# A nanobody on the helical face of a helicase-associated domain

The nanobody covers one face of a helix near the N-terminus of its target, along with the loop leading into it and the edges of neighbouring helices. This surface mixes exposed leucines with acidic side chains. The target is a helicase-associated domain-containing protein from Nakamurella alba, possibly a single domain of it. All structures and binding effects here are a prediction model's presumably reasonable guesses, not measurements.

Target: MVKGEQTLDGDDARWSLHLEAVAEHVARTGRLPSMAKGVDPQERSLGYWINNQRRAHSIGLLHPHRVRRLNAAVPIWYDRFMHRGPRARG

Starting nanobody: QVQLVESGGGSVQAGGSLRLSCAASGRTSSIYRIAWFRQAPGKERENVAVIFWRLGFTYYAESVKGRFTISRDNAKNTVYLQMNSLKPEDTAVYYCAAALPSLRPSLRESSYDYWGQGTQVTVSS

The predicted pose of the binder on its target:
Amino acid sequence: MVKGEQTLDGDDARWSLHLEAVAEHVARTGRLPSMAKGVDPQERSLGYWINNQRRAHSIGLLHPHRVRRLNAAVPIWYDRFMHRGPRARG
Amino acid sequence: QVQLVESGGGSVQAGGSLRLSCAASGRTSSIYRIAWFRQAPGKERENVAVIFWRLGFTYYAESVKGRFTISRDNAKNTVYLQMNSLKPEDTAVYYCAAALPSLRPSLRESSYDYWGQGTQVTVSS
């Protein structure tokens, strides 16, 4: 459940609009928005946005409160197996 | 298929308070955001406050921070704008607006799909 309402600054409000749009896309399609050429330009823009969040998180630059909000609103947003290099197997 | 009805407008002296209500009906389960906008004579309509319905966050324009509070009562499908420390420059028609899901994230009025007819707020010196 969502905690009590918290006030956002302008940057977080704009960030939250993108989060909302990605969450809706995932709710409708079951998948993250695509960055692929040939998809609707607005979907592709959201695809770039979510990819930027994933990249920022993978290198430790995404604020923890944004990680928590992504986890809550878009549970599939981050794949721990992002292929940035060889990964050890179990 | 969402109807919004504002109420609570009126006249008040500077420094006073008013509470606006926005009653939502129809297919309200689709609403992602509700916002208050205002338009003074001869000016463009401007965003005043937003409540992110699904996310549970709020946003305020700089001109009203600390004075205005947006809130909701889920049982009544109603959003409120508590306006304190009112100033003559707050005089405007206030509109409630609802946004459905969109791939075009924006705080601008063009991202809102349903609008009430507005309620007048007049703040006199």

Numbering runs sequentially along each chain rather than by an antibody scheme, and every replacement is in the binder.

## CDR1 and CDR3 along the helix

The first candidate, Y32→S, ranks lower than the starting design. The CDR1 tyrosine lies against the target's E20 and E24, and with serine no reliable binding arrangement emerges. Serine is probably too short to cover these glutamates.

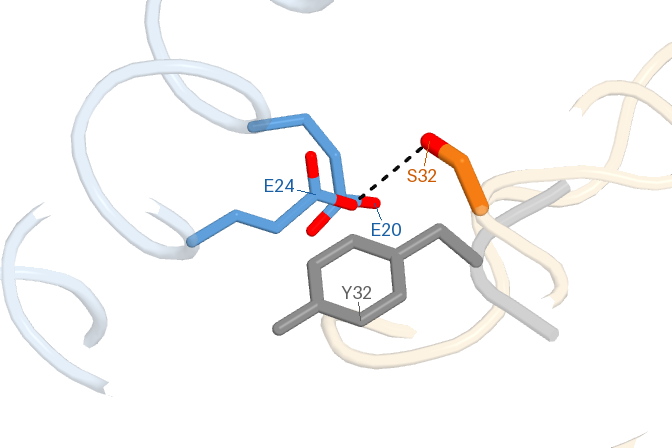
Y32→S beside the target's E20 and E24, with the old side chain gray, the new one orange and target residues blue. Only one of the repeated predictions is pictured each time, with dashes for its possible hydrogen bonds; a bond that most other predictions lack is treated as absent in the text.

L103→Y + R104→E, both in CDR3, ranks about level with the start. The tyrosine keeps leucine's contact with the target's L46, reaches Q42 and E43, and hydrogen-bonds to H25 and R28. The glutamate stays against the target's Q42 and adds a hydrogen bond. These extra bonds may only repay the cost of displacing water, and the pair is not kept.

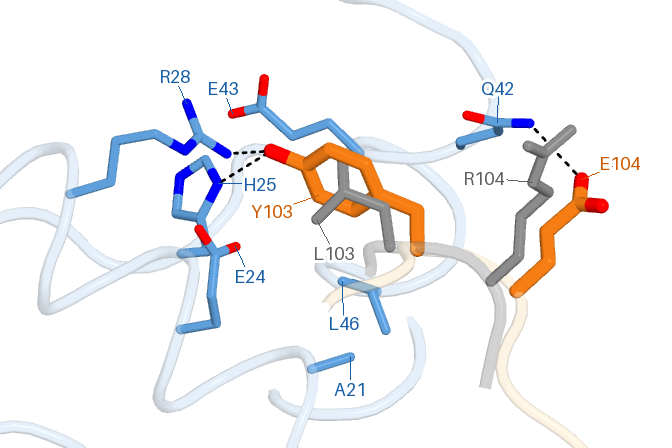
L103→Y + R104→E with the target's H25, R28, Q42, E43 and L46.

P105→L outperforms the start in silico and becomes the best design so far. The CDR3 proline touches the target's L17, H18 and A21; leucine keeps only L17 and H18, while the binder's R104 leaves Q42. The contacts alone do not explain the gain, though a flexible hydrophobic side chain may fit this patch more closely.

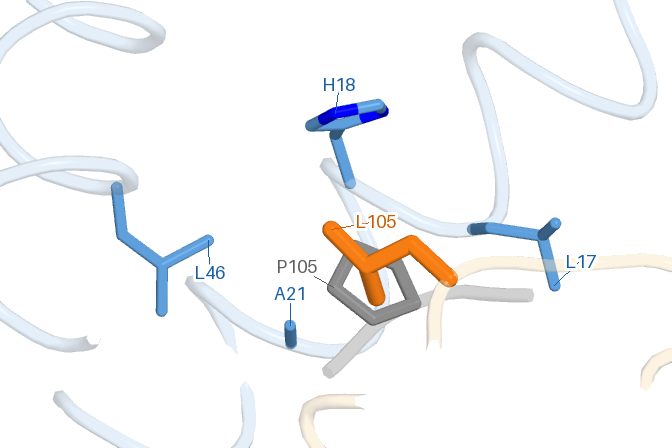
P105→L near the target's L17, H18, A21 and L46.

## CDR2 and the loops beside it

Y59→S + L105→D is expected to hurt greatly. The binder's Y59 rests on the target's D9, G10 and A13, and its L105 on L17 and H18; the candidate has no dependable placement. Losing a ring and putting a charge against leucine are both plausible causes.

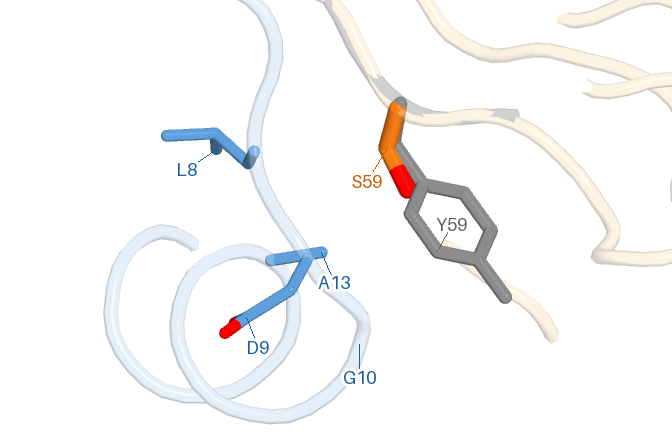
Y59→S, overlaid on the earlier design's pose, near the target's L8, D9, G10 and A13.

R33→I + L55→Y + Y59→W also ranks far lower, and its position on the target is uncertain. Isoleucine cannot reproduce the salt bridge from the binder's R33 to the target's E20. The other replacements add bulk where L55 meets the target's L19 and E20 and where Y59 meets D9, G10 and A13. Their effects cannot be separated.

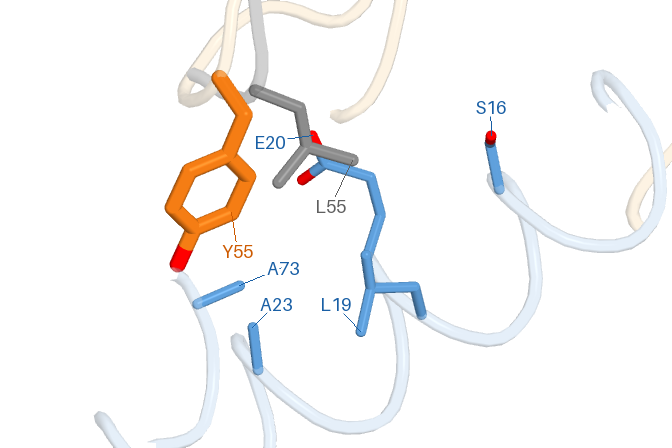
L55→Y among the target's S16, L19, E20, A23 and A73.

L55→N makes little difference in silico and is not carried forward. Leucine lies on the target's L19 and E20, whereas asparagine only grazes R69, and the binder's F52 picks up contact with E20. This CDR2 leucine thus seems dispensable here.

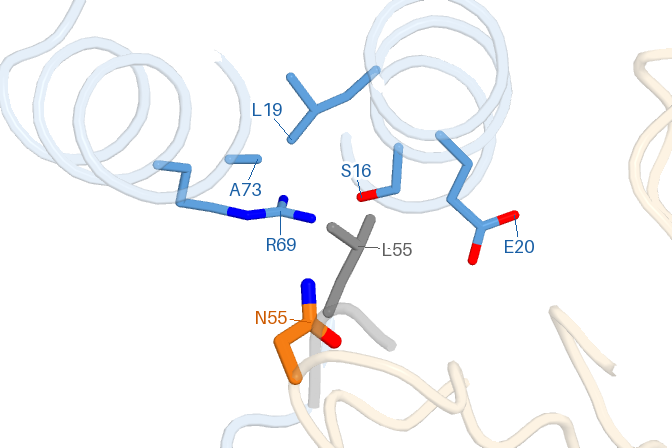
L55→N with the target's S16, L19, E20, R69 and A73.

With Y32→D + F52→H, the design underperforms badly in silico and finds no convincing pose. Aspartate brings a negative charge to where tyrosine meets the target's E20 and E24, which probably repels them. Histidine is also more polar than the CDR2 phenylalanine that covers the target's L8, A13, S16 and L17.

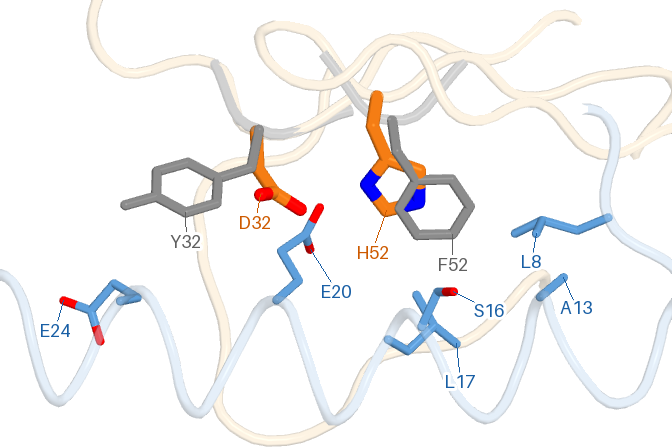
Y32→D + F52→H, overlaid on the earlier design's pose, near the target's L8, L17, E20 and E24.

Y32→Q + I51→K + L55→F ranks lower than the best design so far. The ring against the target's E20 and E24 is gone, and the side chain facing L19 is larger. The binder's I51 has no stable target contact, so lysine there might disturb the nanobody itself. Without a trustworthy pose, the cause stays open.

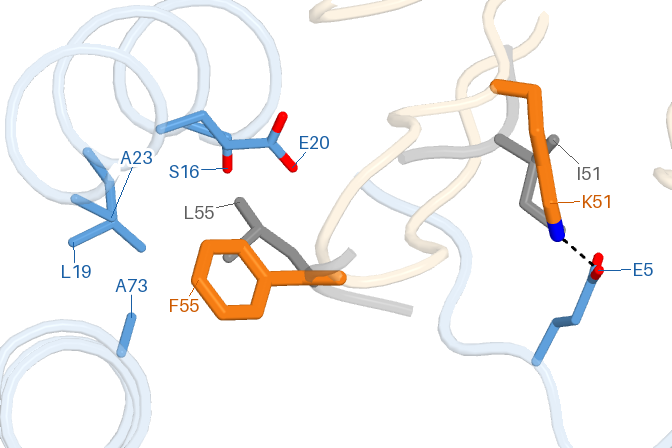
I51→K + L55→F with the target's E5, S16, L19 and E20.

Y32→K + L105→W is expected to hurt severely, and the candidate cannot be placed with confidence. Lysine should in principle suit the target's E20 and E24, but tryptophan may be too large for the leucine's place on L17 and H18. The pair therefore says little about positive charge at position 32.

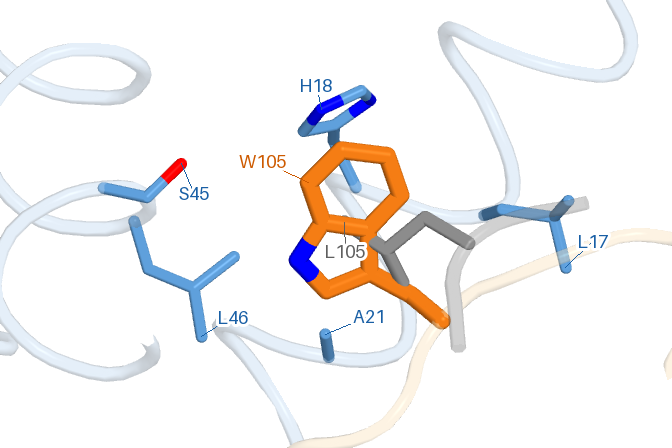
L105→W near the target's L17, H18, A21, S45 and L46.

## The helix glutamates and their surroundings

Y32→R + F52→S ranks higher and becomes the best design so far. Arginine keeps tyrosine's contact with the target's E24 and adds a salt bridge to it. Serine gives up phenylalanine's coverage of the target's L8, A13, S16 and L17 and hydrogen-bonds to E20.

The binder shifts: the backbones of its W53 and R54 now bond to the target's E20, while its R33 loses that glutamate and its F57 leaves Q6. Polar partners for both glutamates may explain the gain, but neither replacement is isolated.

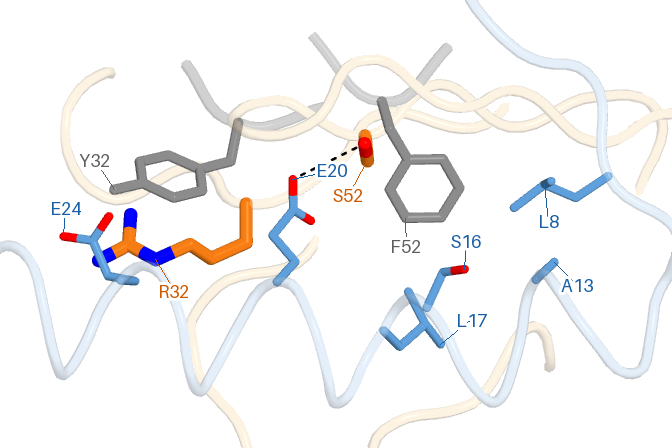
Y32→R + F52→S with the target's L8, A13, S16, L17, E20 and E24.

S102→E + L103→I + L105→V underperforms by a wide margin in silico, leaving no credible pose. Beforehand, the binder's S102 makes a backbone hydrogen bond with the target's Q42, L103 touches P41 and Q42, and L105 covers L17 and H18. Two β-branched side chains might reshape CDR3, and the new glutamate might be repelled by the target's E43.

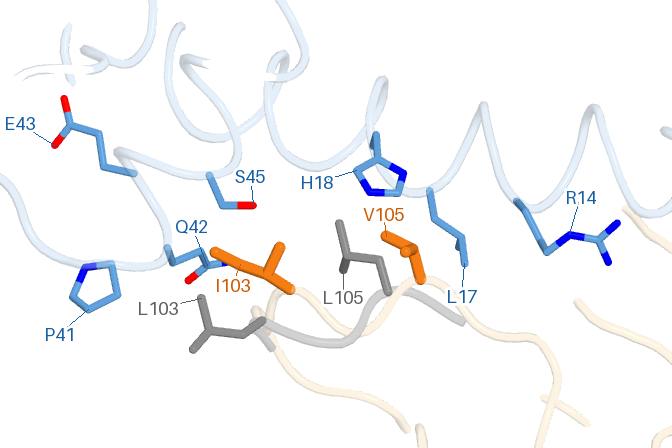
L103→I + L105→V, overlaid on the earlier design's pose, near the target's L17, H18, P41 and Q42.

For R33→Y + G56→Y, the ranking is again far lower and the placement unresolved. The binder's R33 here touches only the target's L17, so no salt bridge is being removed. Its G56 just brushes the target's G4, E5, Q6 and E20, and a ring may not fit there or suit the CDR2 turn.

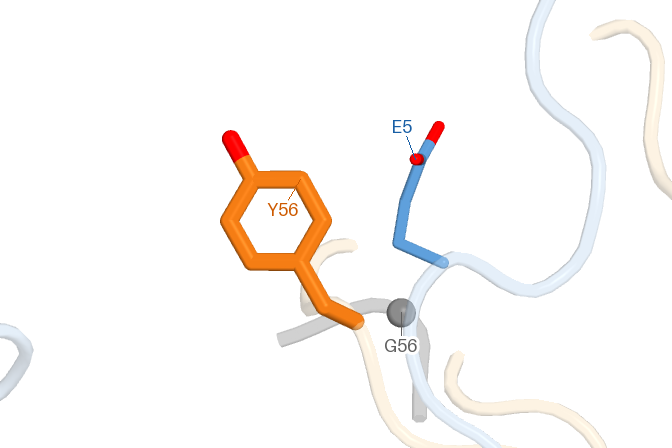
G56→Y, overlaid on the earlier design's pose, beside the target's E5.

## The N-terminal loop and the start of the helix

S52→F + F57→R + L103→G is expected to help greatly, and all three replacements enter the best design so far. The restored phenylalanine trades serine's hydrogen bond for packing on the target's S16, L17 and E20. Position 57 leaves the target's L8, A13, S16 and L17; its arginine touches M1 and forms a salt bridge with D12, despite lying against the like-charged R69. Glycine gives up the target's P41 and scarcely reaches Q42.

The binder moves again. Its R33 regains the salt bridge to the target's E20 as W53 and R54 release that residue, and framework N47 meets the target's L8. A ring on the helix flanked by salt bridges plausibly explains the result, although no single replacement can be credited.

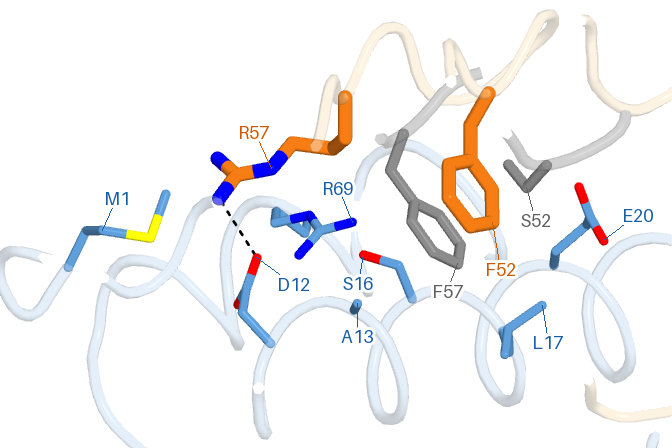
S52→F + F57→R with the target's M1, D12, S16, L17, E20 and R69.

V50→A + L55→F + G103→F ranks lower. Alanine loses valine's contact with the target's L8, F55 keeps L19 and E20 but not S16, and F103 settles on Q42. In the shifted pose, the binder's F52 and R57 reach L8 while its N47 leaves it, and Y59 loses the target's Q6. The new contacts apparently do not make up for the old.

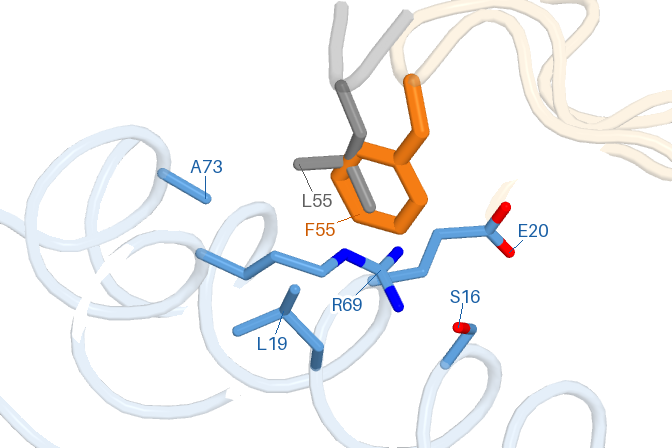
L55→F near the target's S16, L19, E20, R69 and A73.

F52→G + Y59→F is expected to hurt substantially. Glycine abandons the target's S16 and L17 and hardly meets E20, which again exchanges the binder's R33 for the backbones of W53 and R54. F59 still touches the target's Q6, L8, A13 and S16, but lacks the hydrogen bonds that tyrosine makes in this design to D12 and S16. Since serine at position 52 belonged to an earlier improvement, the missing hydroxyl at 59 may matter as well as the missing ring.

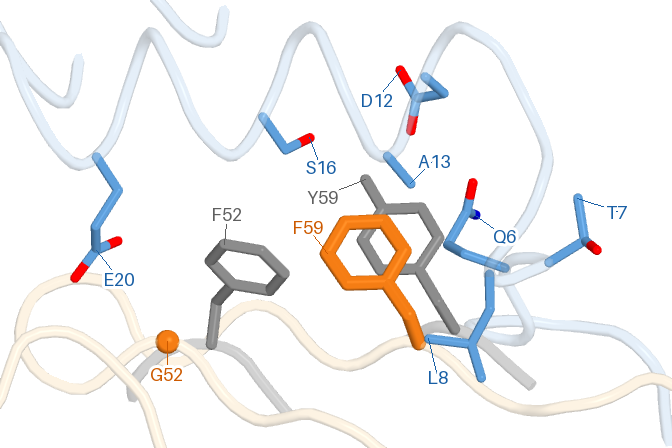
F52→G + Y59→F with the target's Q6, L8, D12, S16 and E20.

Y59→W + R104→Y underperforms heavily in silico. Of tyrosine's contacts from the target's Q6 to S16, tryptophan retains only A13. The binder shifts, its N47 and V50 lose the target's L8, and its Y60 loses a backbone hydrogen bond to Q6. Position 104 has no lasting target contact before or after, so the larger ring at 59 is the likelier cause.

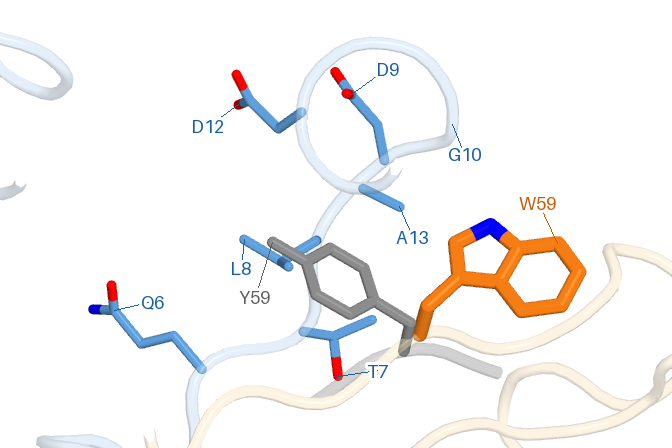
Y59→W near the target's Q6, T7, L8, D12 and A13.

Y59→K + L105→I ranks far lower too. Isoleucine keeps leucine's contacts with the target's L17 and H18. Lysine forms salt bridges with the target's D9 and D12 but loses Q6, T7, L8 and S16, and in the altered pose the binder's R33 parts from E20. The new charge pairs seem a poor substitute for tyrosine's fit.

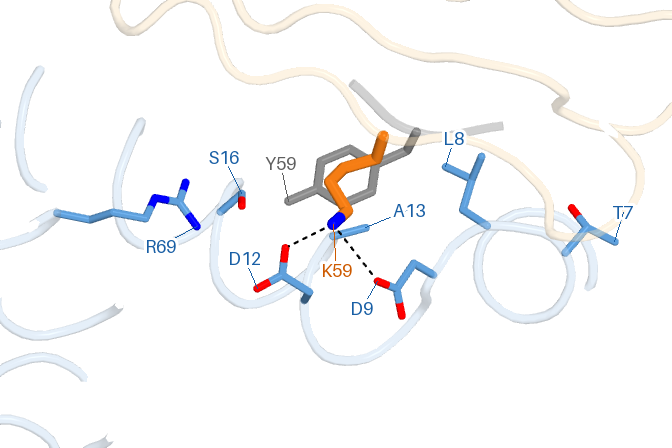
Y59→K with the target's L8, D9, D12, A13 and S16.

## The whole interface

The best design overall carries Y32→R + F57→R + L103→G + P105→L, with F52 restored. It ranks far higher than the start, and its interface is predicted with confidence.

Final nanobody: QVQLVESGGGSVQAGGSLRLSCAASGRTSSIRRIAWFRQAPGKERENVAVIFWRLGRTYYAESVKGRFTISRDNAKNTVYLQMNSLKPEDTAVYYCAAALPSGRLSLRESSYDYWGQGTQVTVSS

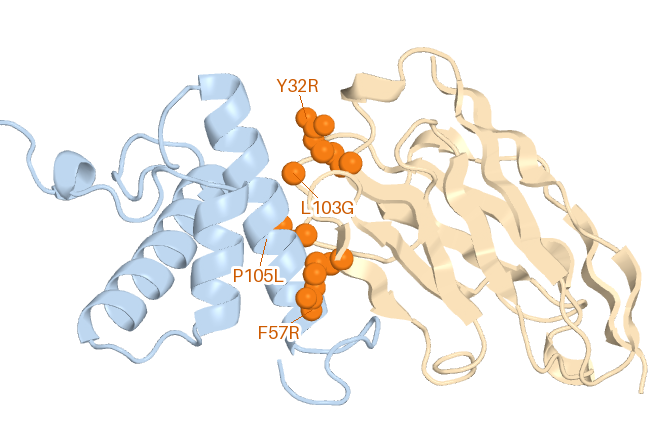
The final complex, with the target pale blue, the binder pale orange and side chains that differ from the start as orange spheres.

The predictions favor hydrophobic cover for the target's exposed leucines: F52, L105 and L107 on L17, and V50, helped by N47, on L8. They favor arginines at 33 and 57, paired with the target's E20 and D12. Tyrosine suits position 59, with its ring against the N-terminal loop and helix and hydrogen bonds to D12 and S16, while the binder's Y60 pairs backbone to backbone with the target's Q6 and L8.

The edges appear more forgiving. Position 55 tolerates asparagine in an earlier design, and 103 can be glycine. R32 is retained but is not among the final steady contacts, where the binder's P101 covers the target's E24.

The predictions argue against serine or an acid at 32, a large ring at 56, and replacing Y59 or L105. Apart from serine at 32, these warnings rest on combined replacements. They also suggest that a new hydrogen bond or salt bridge is no gain by itself, especially when it costs existing packing.